The target was an N-acetyltransferase from Alphaproteobacteria, with this sequence: MSDLTLHDDGRQLTTDVEGHELVIRYDWQSDDVMRVDFVGVPSALGGRGLGTKLVGKLVEKARAENFKLVPICGFARTQIDRHPDWKDVLA

The starting binder was a nanobody, numbered here sequentially along its chain: EVQLVESGGGVVQPGGSLRLSCAASGFTFSSYPMYWYRQAAGIERELIAYILRKTRTYYVDSVKGRFTISRDNSENTMYLQMNSLRAEDTGLYYCARPTDTDGGRPPGLEEEFHWGQGTLVTVSS

The predicted pose of the binder on its target:
Amino acid sequence: MSDLTLHDDGRQLTTDVEGHELVIRYDWQSDDVMRVDFVGVPSALGGRGLGTKLVGKLVEKARAENFKLVPICGFARTQIDRHPDWKDVLA
Amino acid sequence: EVQLVESGGGVVQPGGSLRLSCAASGFTFSSYPMYWYRQAAGIERELIAYILRKTRTYYVDSVKGRFTISRDNSENTMYLQMNSLRAEDTGLYYCARPTDTDGGRPPGLEEEFHWGQGTLVTVSS
């Protein structure tokens, strides 16, 4: 199962994969705009596309909850730039 | 001067309800996200919910579905409706405003808030 379930603690989104925590750290710029500050995938899980999947889950959340993203994080910005179908979530 | 005054605390039986208020003054209330924290004896303050400038909210899992945060910007007041109260909800409830309006606070630094003095909620049979 490659489907990731995000847990939100109010300033970061987390999920567990094989006992390792993946994370997106964020802060709200407004009611409708989330600033994305960091995307973390532990090195033990590197090279498997999990960072891209994690950003994809954030895109799904943004669409479902009607907010836009400002990817300050270079990884998040790069992933969204590489996926033209995700550009609707950019603020 | 920034002032936050909580009210509405009291003693209630398990399963009961309380509504807390946070009256704000000394700043432009509608420009700030607002937070509820609580503190049980011997434990660090914990975030329980926040509301952004208008309507977007967040709740920790332990209160989701039971607590509702709201605000009335015309009255400079934030509320916390607490339903289905449990013994573990006992504690001192604080409202809080971040010291920075743009949301750029460092993670985990609670001194980045202006705090009220708290209102006590006791859930006991």

All the structures and outcomes that follow are computed predictions, untested by experiment.

We begin with R56K, in the binder's CDR2. The arginine lay against target W28, D31 and F67, hydrogen-bonded to the backbones of D31, E65 and N66, and formed a salt bridge with E65. As for binding, this mutant was predicted to hold the target far more loosely than the starting design, which remained our reference, meaning the best design so far. The lysine version could not be placed reliably on the target. Lysine keeps the charge, so what was missing was probably arginine's guanidinium group, which can reach several backbone carbonyls at once.

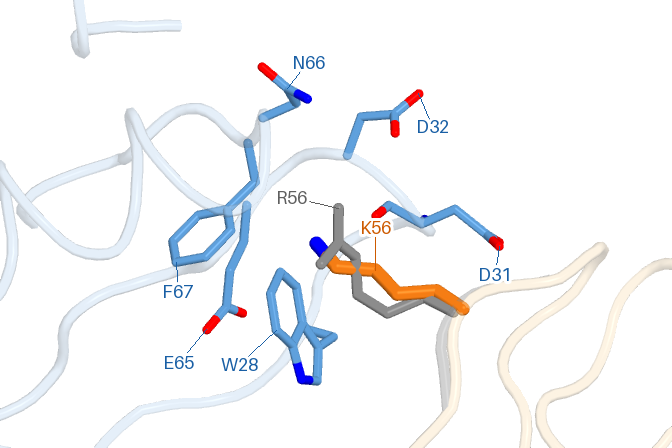
R56K laid onto the earlier pose near target W28, D31, E65, N66 and F67, with the old side chain gray, the new one orange and target residues blue. The close-ups each come from a single predicted structure, whose polar contacts are dashed; the text follows the consensus of the predictions, so the two can differ.

Next came Y58F, also in CDR2. The tyrosine rested on the target loop of D8, D9 and G10, with hydrogen bonds to the backbones of both aspartates. Y58F was expected to improve binding, and it became the reference. Phenylalanine gave up those bonds but kept the packing. I would infer that the ring did the useful work, and that the hydroxyl did not repay the cost of shedding its water.

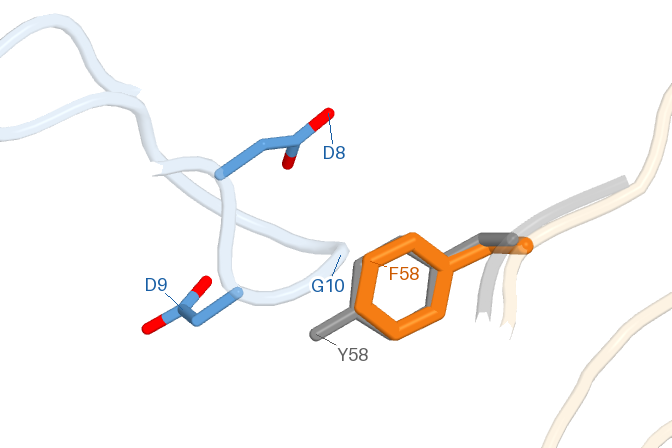
Y58F beside target D8, D9 and G10.

G103N changed a CDR3 glycine that had no lasting contact with the target. Relative to the reference, it made the predicted interaction neither stronger nor weaker, and the glycine stayed. The asparagine found no steady partner either, presumably because it faced solvent.

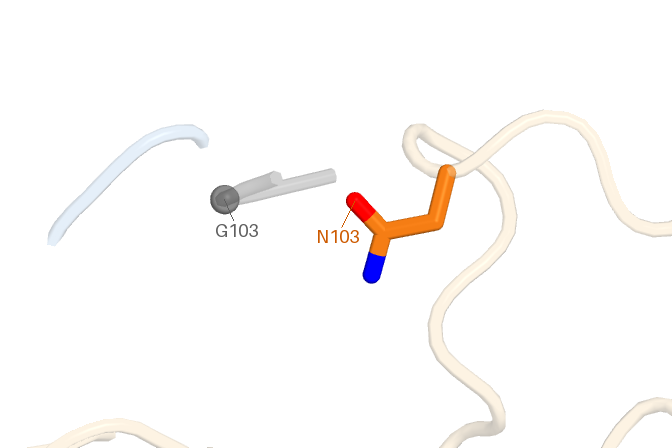
G103N, with the old binder laid onto the new pose and no target residue close enough to draw.

Then we have T55G/P98R/G108S. In CDR2, T55 hydrogen-bonded through its backbone to target D31, while P98 and G108 in CDR3 made no steady contact. According to the structural model, the combination increased binding, and all three replacements entered the reference. G55 kept the backbone bond, R98 had no steady partner, and S108 only grazed target R11. Elsewhere, the binder's backbone gained hydrogen bonds from G104 to target D27 and W28, and from P106 to target R11. CDR3 may have settled into a better shape, but we cannot credit any single replacement.

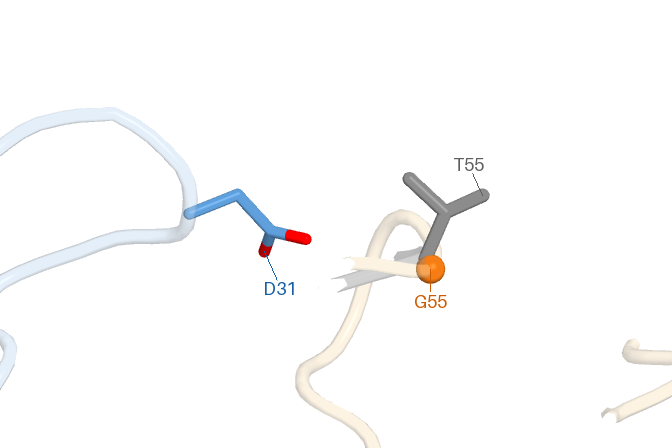
T55G beside target D31.

K54N altered a CDR2 lysine that leaned on target D31 and bonded to it through the binder's backbone. This mutant was predicted to be strongly affinity-lowering, and it was set aside. The asparagine kept both contacts and added a hydrogen bond to target D32, and binder R53 gained a salt bridge with D31. However, binder G55 and R56 lost their backbone bonds to that aspartate, and R56 stopped packing against it. Asparagine may have distorted the turn that cradled D31, at a cost the new bonds could not cover.

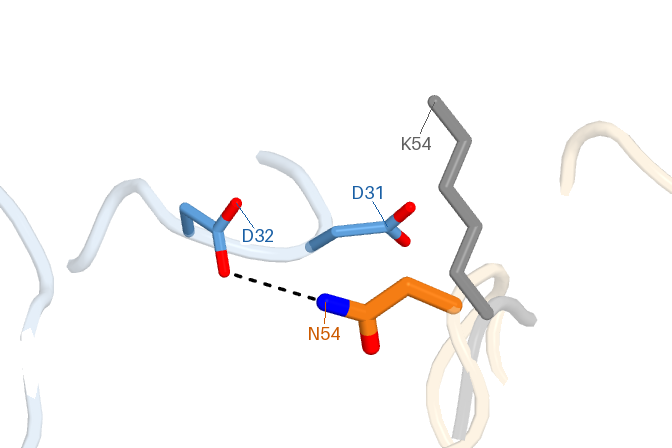
K54N beside target D31 and D32.

K54Y put an aromatic ring in place of the same lysine, next to target D31. Here we had a binder that roughly matched the reference in predicted binding, so K54 was retained. Tyrosine preserved the packing and the backbone bond, and its CDR2 neighbors kept their hold on D31. Farther off, binder R98 and E112 gained salt bridges to target D27 and R11, respectively, while binder D61 and G104 lost hydrogen bonds. Position 54 apparently needed no positive charge, provided the turn stayed intact.

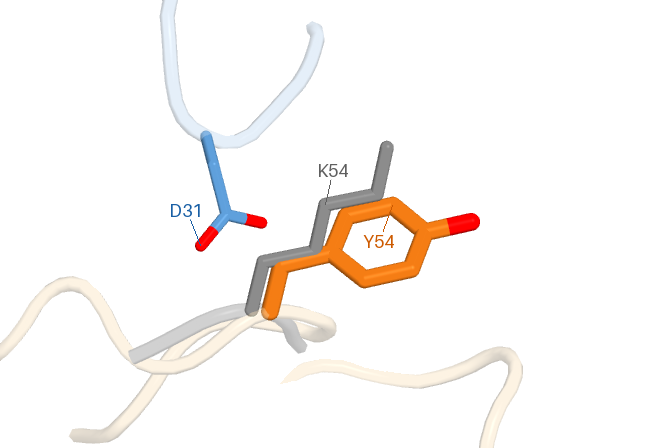
K54Y beside target D31.

G103D took us back to the CDR3 glycine, which by now brushed target D27 and W28. With this replacement, the binder was predicted to hold the target much as the reference did, and it was not adopted. The aspartate had no steady contact. The same R98 and E112 salt bridges appeared on the binder, and the same D61 and G104 bonds went, suggesting an exchange between arrangements of similar worth.

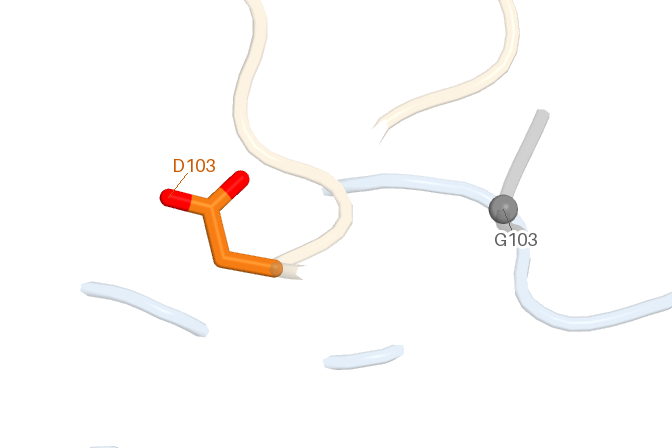
G103D, with the old binder overlaid on the new pose and no target residue within drawing range.

R105N replaced a CDR3 arginine that lay against target R11 and made a backbone hydrogen bond to target D27. It was expected to leave binding about as it was, and the arginine stayed. Asparagine kept those contacts, added packing on target Y26 and D27, and bonded to the Y26 backbone, while binder D61 lost its bond to target H7. The long, charged side chain seemed dispensable, and the extra contacts brought no evident benefit.

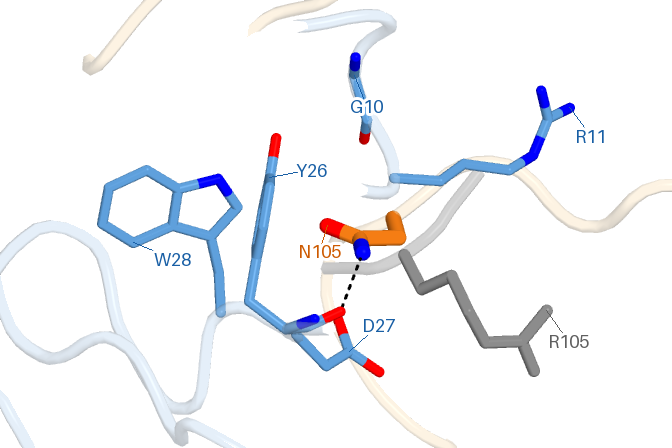
R105N among target G10, R11, Y26, D27 and W28.

Now consider L52K/G103Y/P107Y. In CDR2, L52 sat against target W28 and D31. In CDR3, G103 skimmed target D27 and W28, and the P107 backbone bonded to target R11. Relative to the reference, the modelled interaction was about equally strong, and none of the three was kept. K52 retained the packing and added a bond to the D31 backbone, Y103 grazed target R35 and I72, and Y107 kept its backbone bond. The pose shifted, bringing binder Y35, Y37 and L47 onto target D9 and G10 while binder Y50 left G10. Gains and losses may have cancelled, but we cannot separate them.

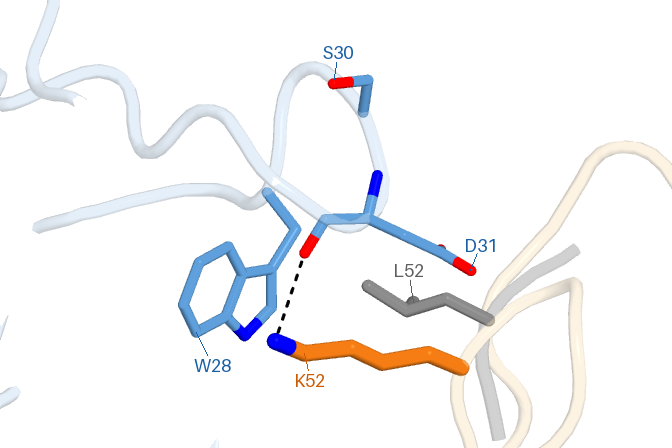
L52K beside target W28, S30 and D31.

L52R changed only that leucine, the one resting on target W28 and D31. According to the structural model, it decreased binding greatly, and the reference stood. No dependable pose emerged, so there were no new contacts to read. Perhaps the bulky guanidinium group could not fit beside the tryptophan. Charge alone is a doubtful explanation, since lysine had been tolerated, although in the company of other replacements.

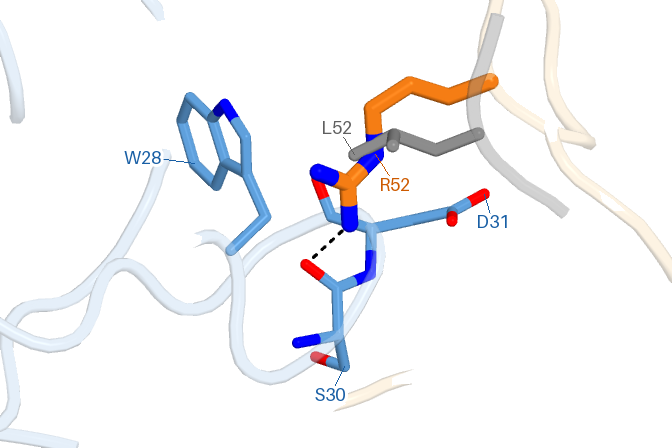
L52R with target W28, S30 and D31.

G103V put a branched, nonpolar side chain where glycine lightly touched target D27 and W28. The prediction classed this mutant as affinity-preserving, and it was not carried forward. Valine made no lasting contact. Binder G104 and R105 lost backbone bonds to the target strand while binder R98 gained a salt bridge with target D27, plausibly another even trade.

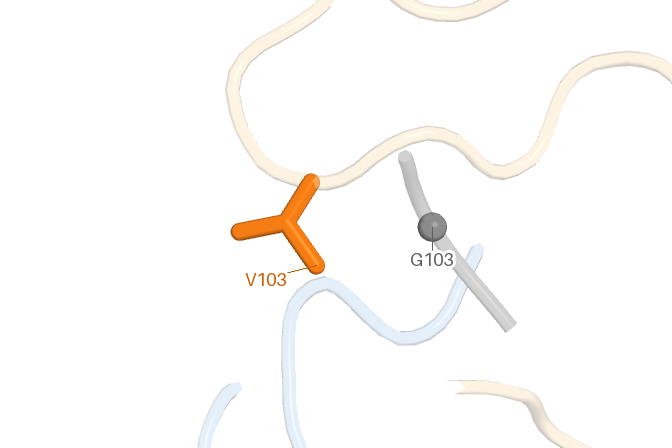
G103V, with the old binder laid onto the new pose and no target residue near enough to show.

G103T tried a similar shape with a hydroxyl, again at the edge of target D27 and W28. This gave a binder that performed like the reference in computed binding, so glycine remained. Threonine had no steady partner. With asparagine, aspartate, valine and threonine all behaving alike, this position probably lay outside the working interface.

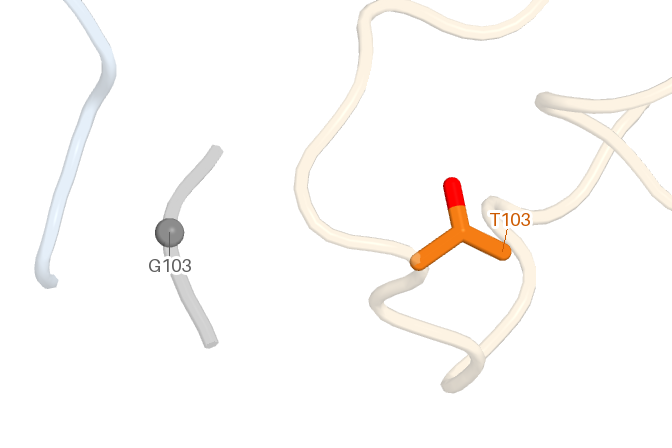
G103T, with the old binder overlaid on the new pose and no target residue close enough to draw.

L52A shortened the CDR2 leucine that covered target W28 and D31. In this case, the binder was predicted to hold the target far more loosely, and leucine was kept. The mutant had no reliable placement on the target. A methyl group probably could not reach across the tryptophan. Taken with arginine and lysine, this suggested a need for enough aliphatic length without a broad, charged tip.

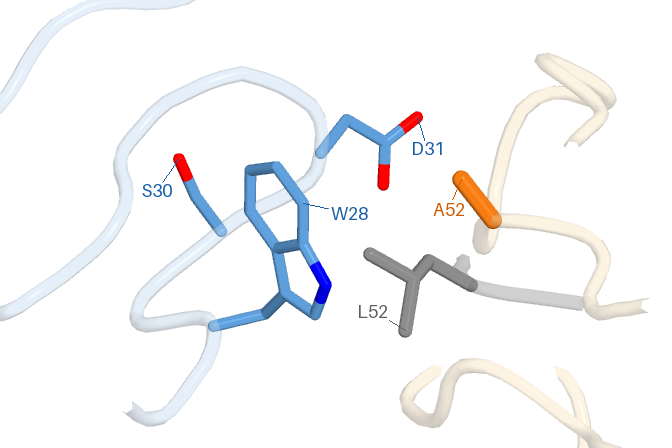
L52A with target W28, S30 and D31.

P106S replaced a CDR3 proline that pressed on target G10 and R11 and made a backbone bond to R11. It was expected to improve binding, and it became the reference. The serine itself only brushed target R11, Q12 and R25, but the pose shifted. Binder Y35 in CDR1 now met target G10, framework Y37 bonded to the backbone of target D9, and framework L47 packed against D9. Meanwhile binder Y50 left G10, and binder R56 came off target W28. Removing the rigid proline ring may have let the nanobody seat itself better, although a similar shift with L52K/G103Y/P107Y had brought no net gain.

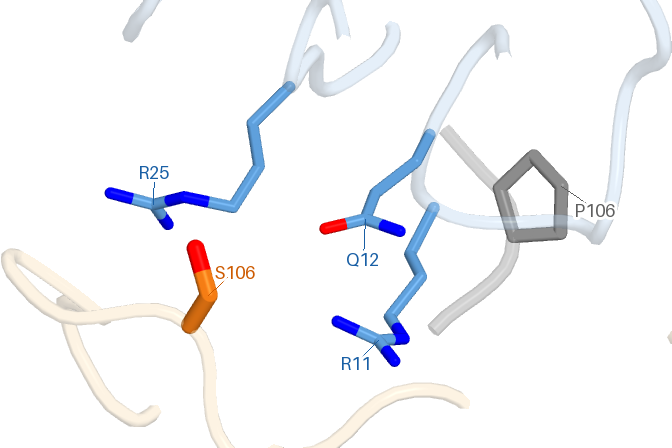
P106S near target R11, Q12 and R25, with the old binder laid onto the new pose.

S106D then placed a negative charge where that serine skimmed target R11, Q12 and R25. Relative to the new reference, it made the predicted interaction weaker, and serine stayed. Despite the nearby arginines, the aspartate found no steady partner. Binder R98 lost its packing on target D27, and binder G104 lost its backbone bond to target R25. The carboxylate may have disturbed the loop without forming a salt bridge in return.

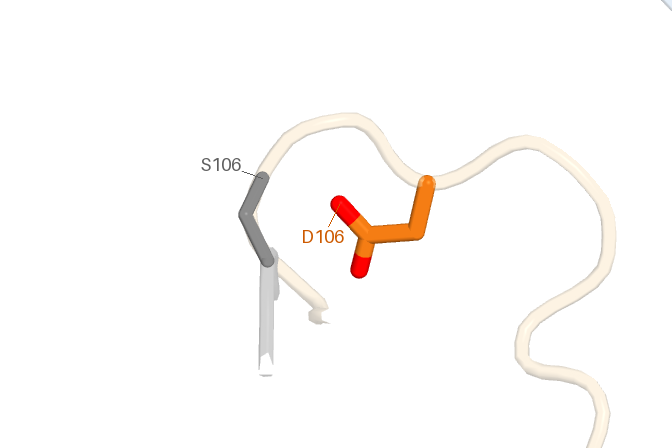
S106D, with the old binder laid onto the new pose and no target residue within drawing range.

Y50T/G103R/S108K involved both CDR2 and CDR3. Binder Y50 packed against and hydrogen-bonded to target D8 and W28, while G103 and S108 merely grazed target R25 and R11, respectively. According to the structural model, this mutant decreased binding, and it was set aside. T50 bonded to the backbone of target D9 and touched G10, and neither new basic residue found a steady partner. The pose moved, carrying binder Y35, Y37 and L47 onto target R11. Losing the ring against W28 is a plausible cause, but no mutant isolated it.

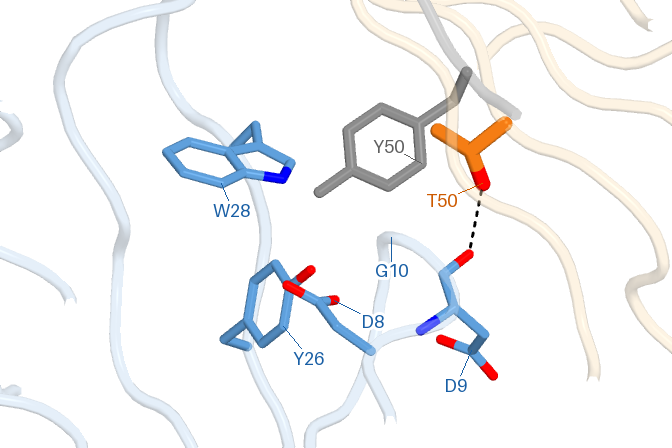
Y50T among target D8, D9, G10, Y26 and W28.

The best design of the series was therefore T55G/Y58F/P98R/P106S/G108S. It had a confidently modelled interface and was predicted to bind far better than the start.

Its sequence was: EVQLVESGGGVVQPGGSLRLSCAASGFTFSSYPMYWYRQAAGIERELIAYILRKGRTFYVDSVKGRFTISRDNSENTMYLQMNSLRAEDTGLYYCARRTDTDGGRSPSLEEEFHWGQGTLVTVSS

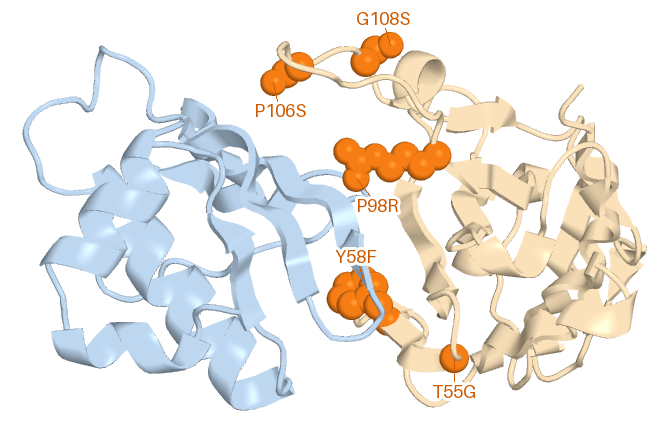
The whole final complex, with the target pale blue, the binder pale orange and the side chains that differ from the start as orange spheres.

So what did this target want from a binder? Above all, the predictions favored a CDR2 turn whose backbone, from R53 through R56, cradled target D31. They favored arginine at binder position 56, reaching the backbone of target E65 and N66, and leucine at 52 against target W28. Position 54 accepted lysine or tyrosine. Beside target D8, phenylalanine was preferred to tyrosine at binder position 58, and Y50 looked worth keeping, on less direct evidence.

Around that core, binder Y35, Y37 and L47 held target D9 and G10. In CDR3, R98 and E112 supplied opposite charges for target D27 and R11, though neither was tested alone, and the backbones of G104 and P107 bonded to target R25 and R11. Serine was favored at binder position 106, while 103 and 105 tolerated the replacements tried. The predictions argued against lysine at 56, alanine or arginine at 52, asparagine at 54 and aspartate at 106, and against assuming that an extra hydrogen bond makes a better design.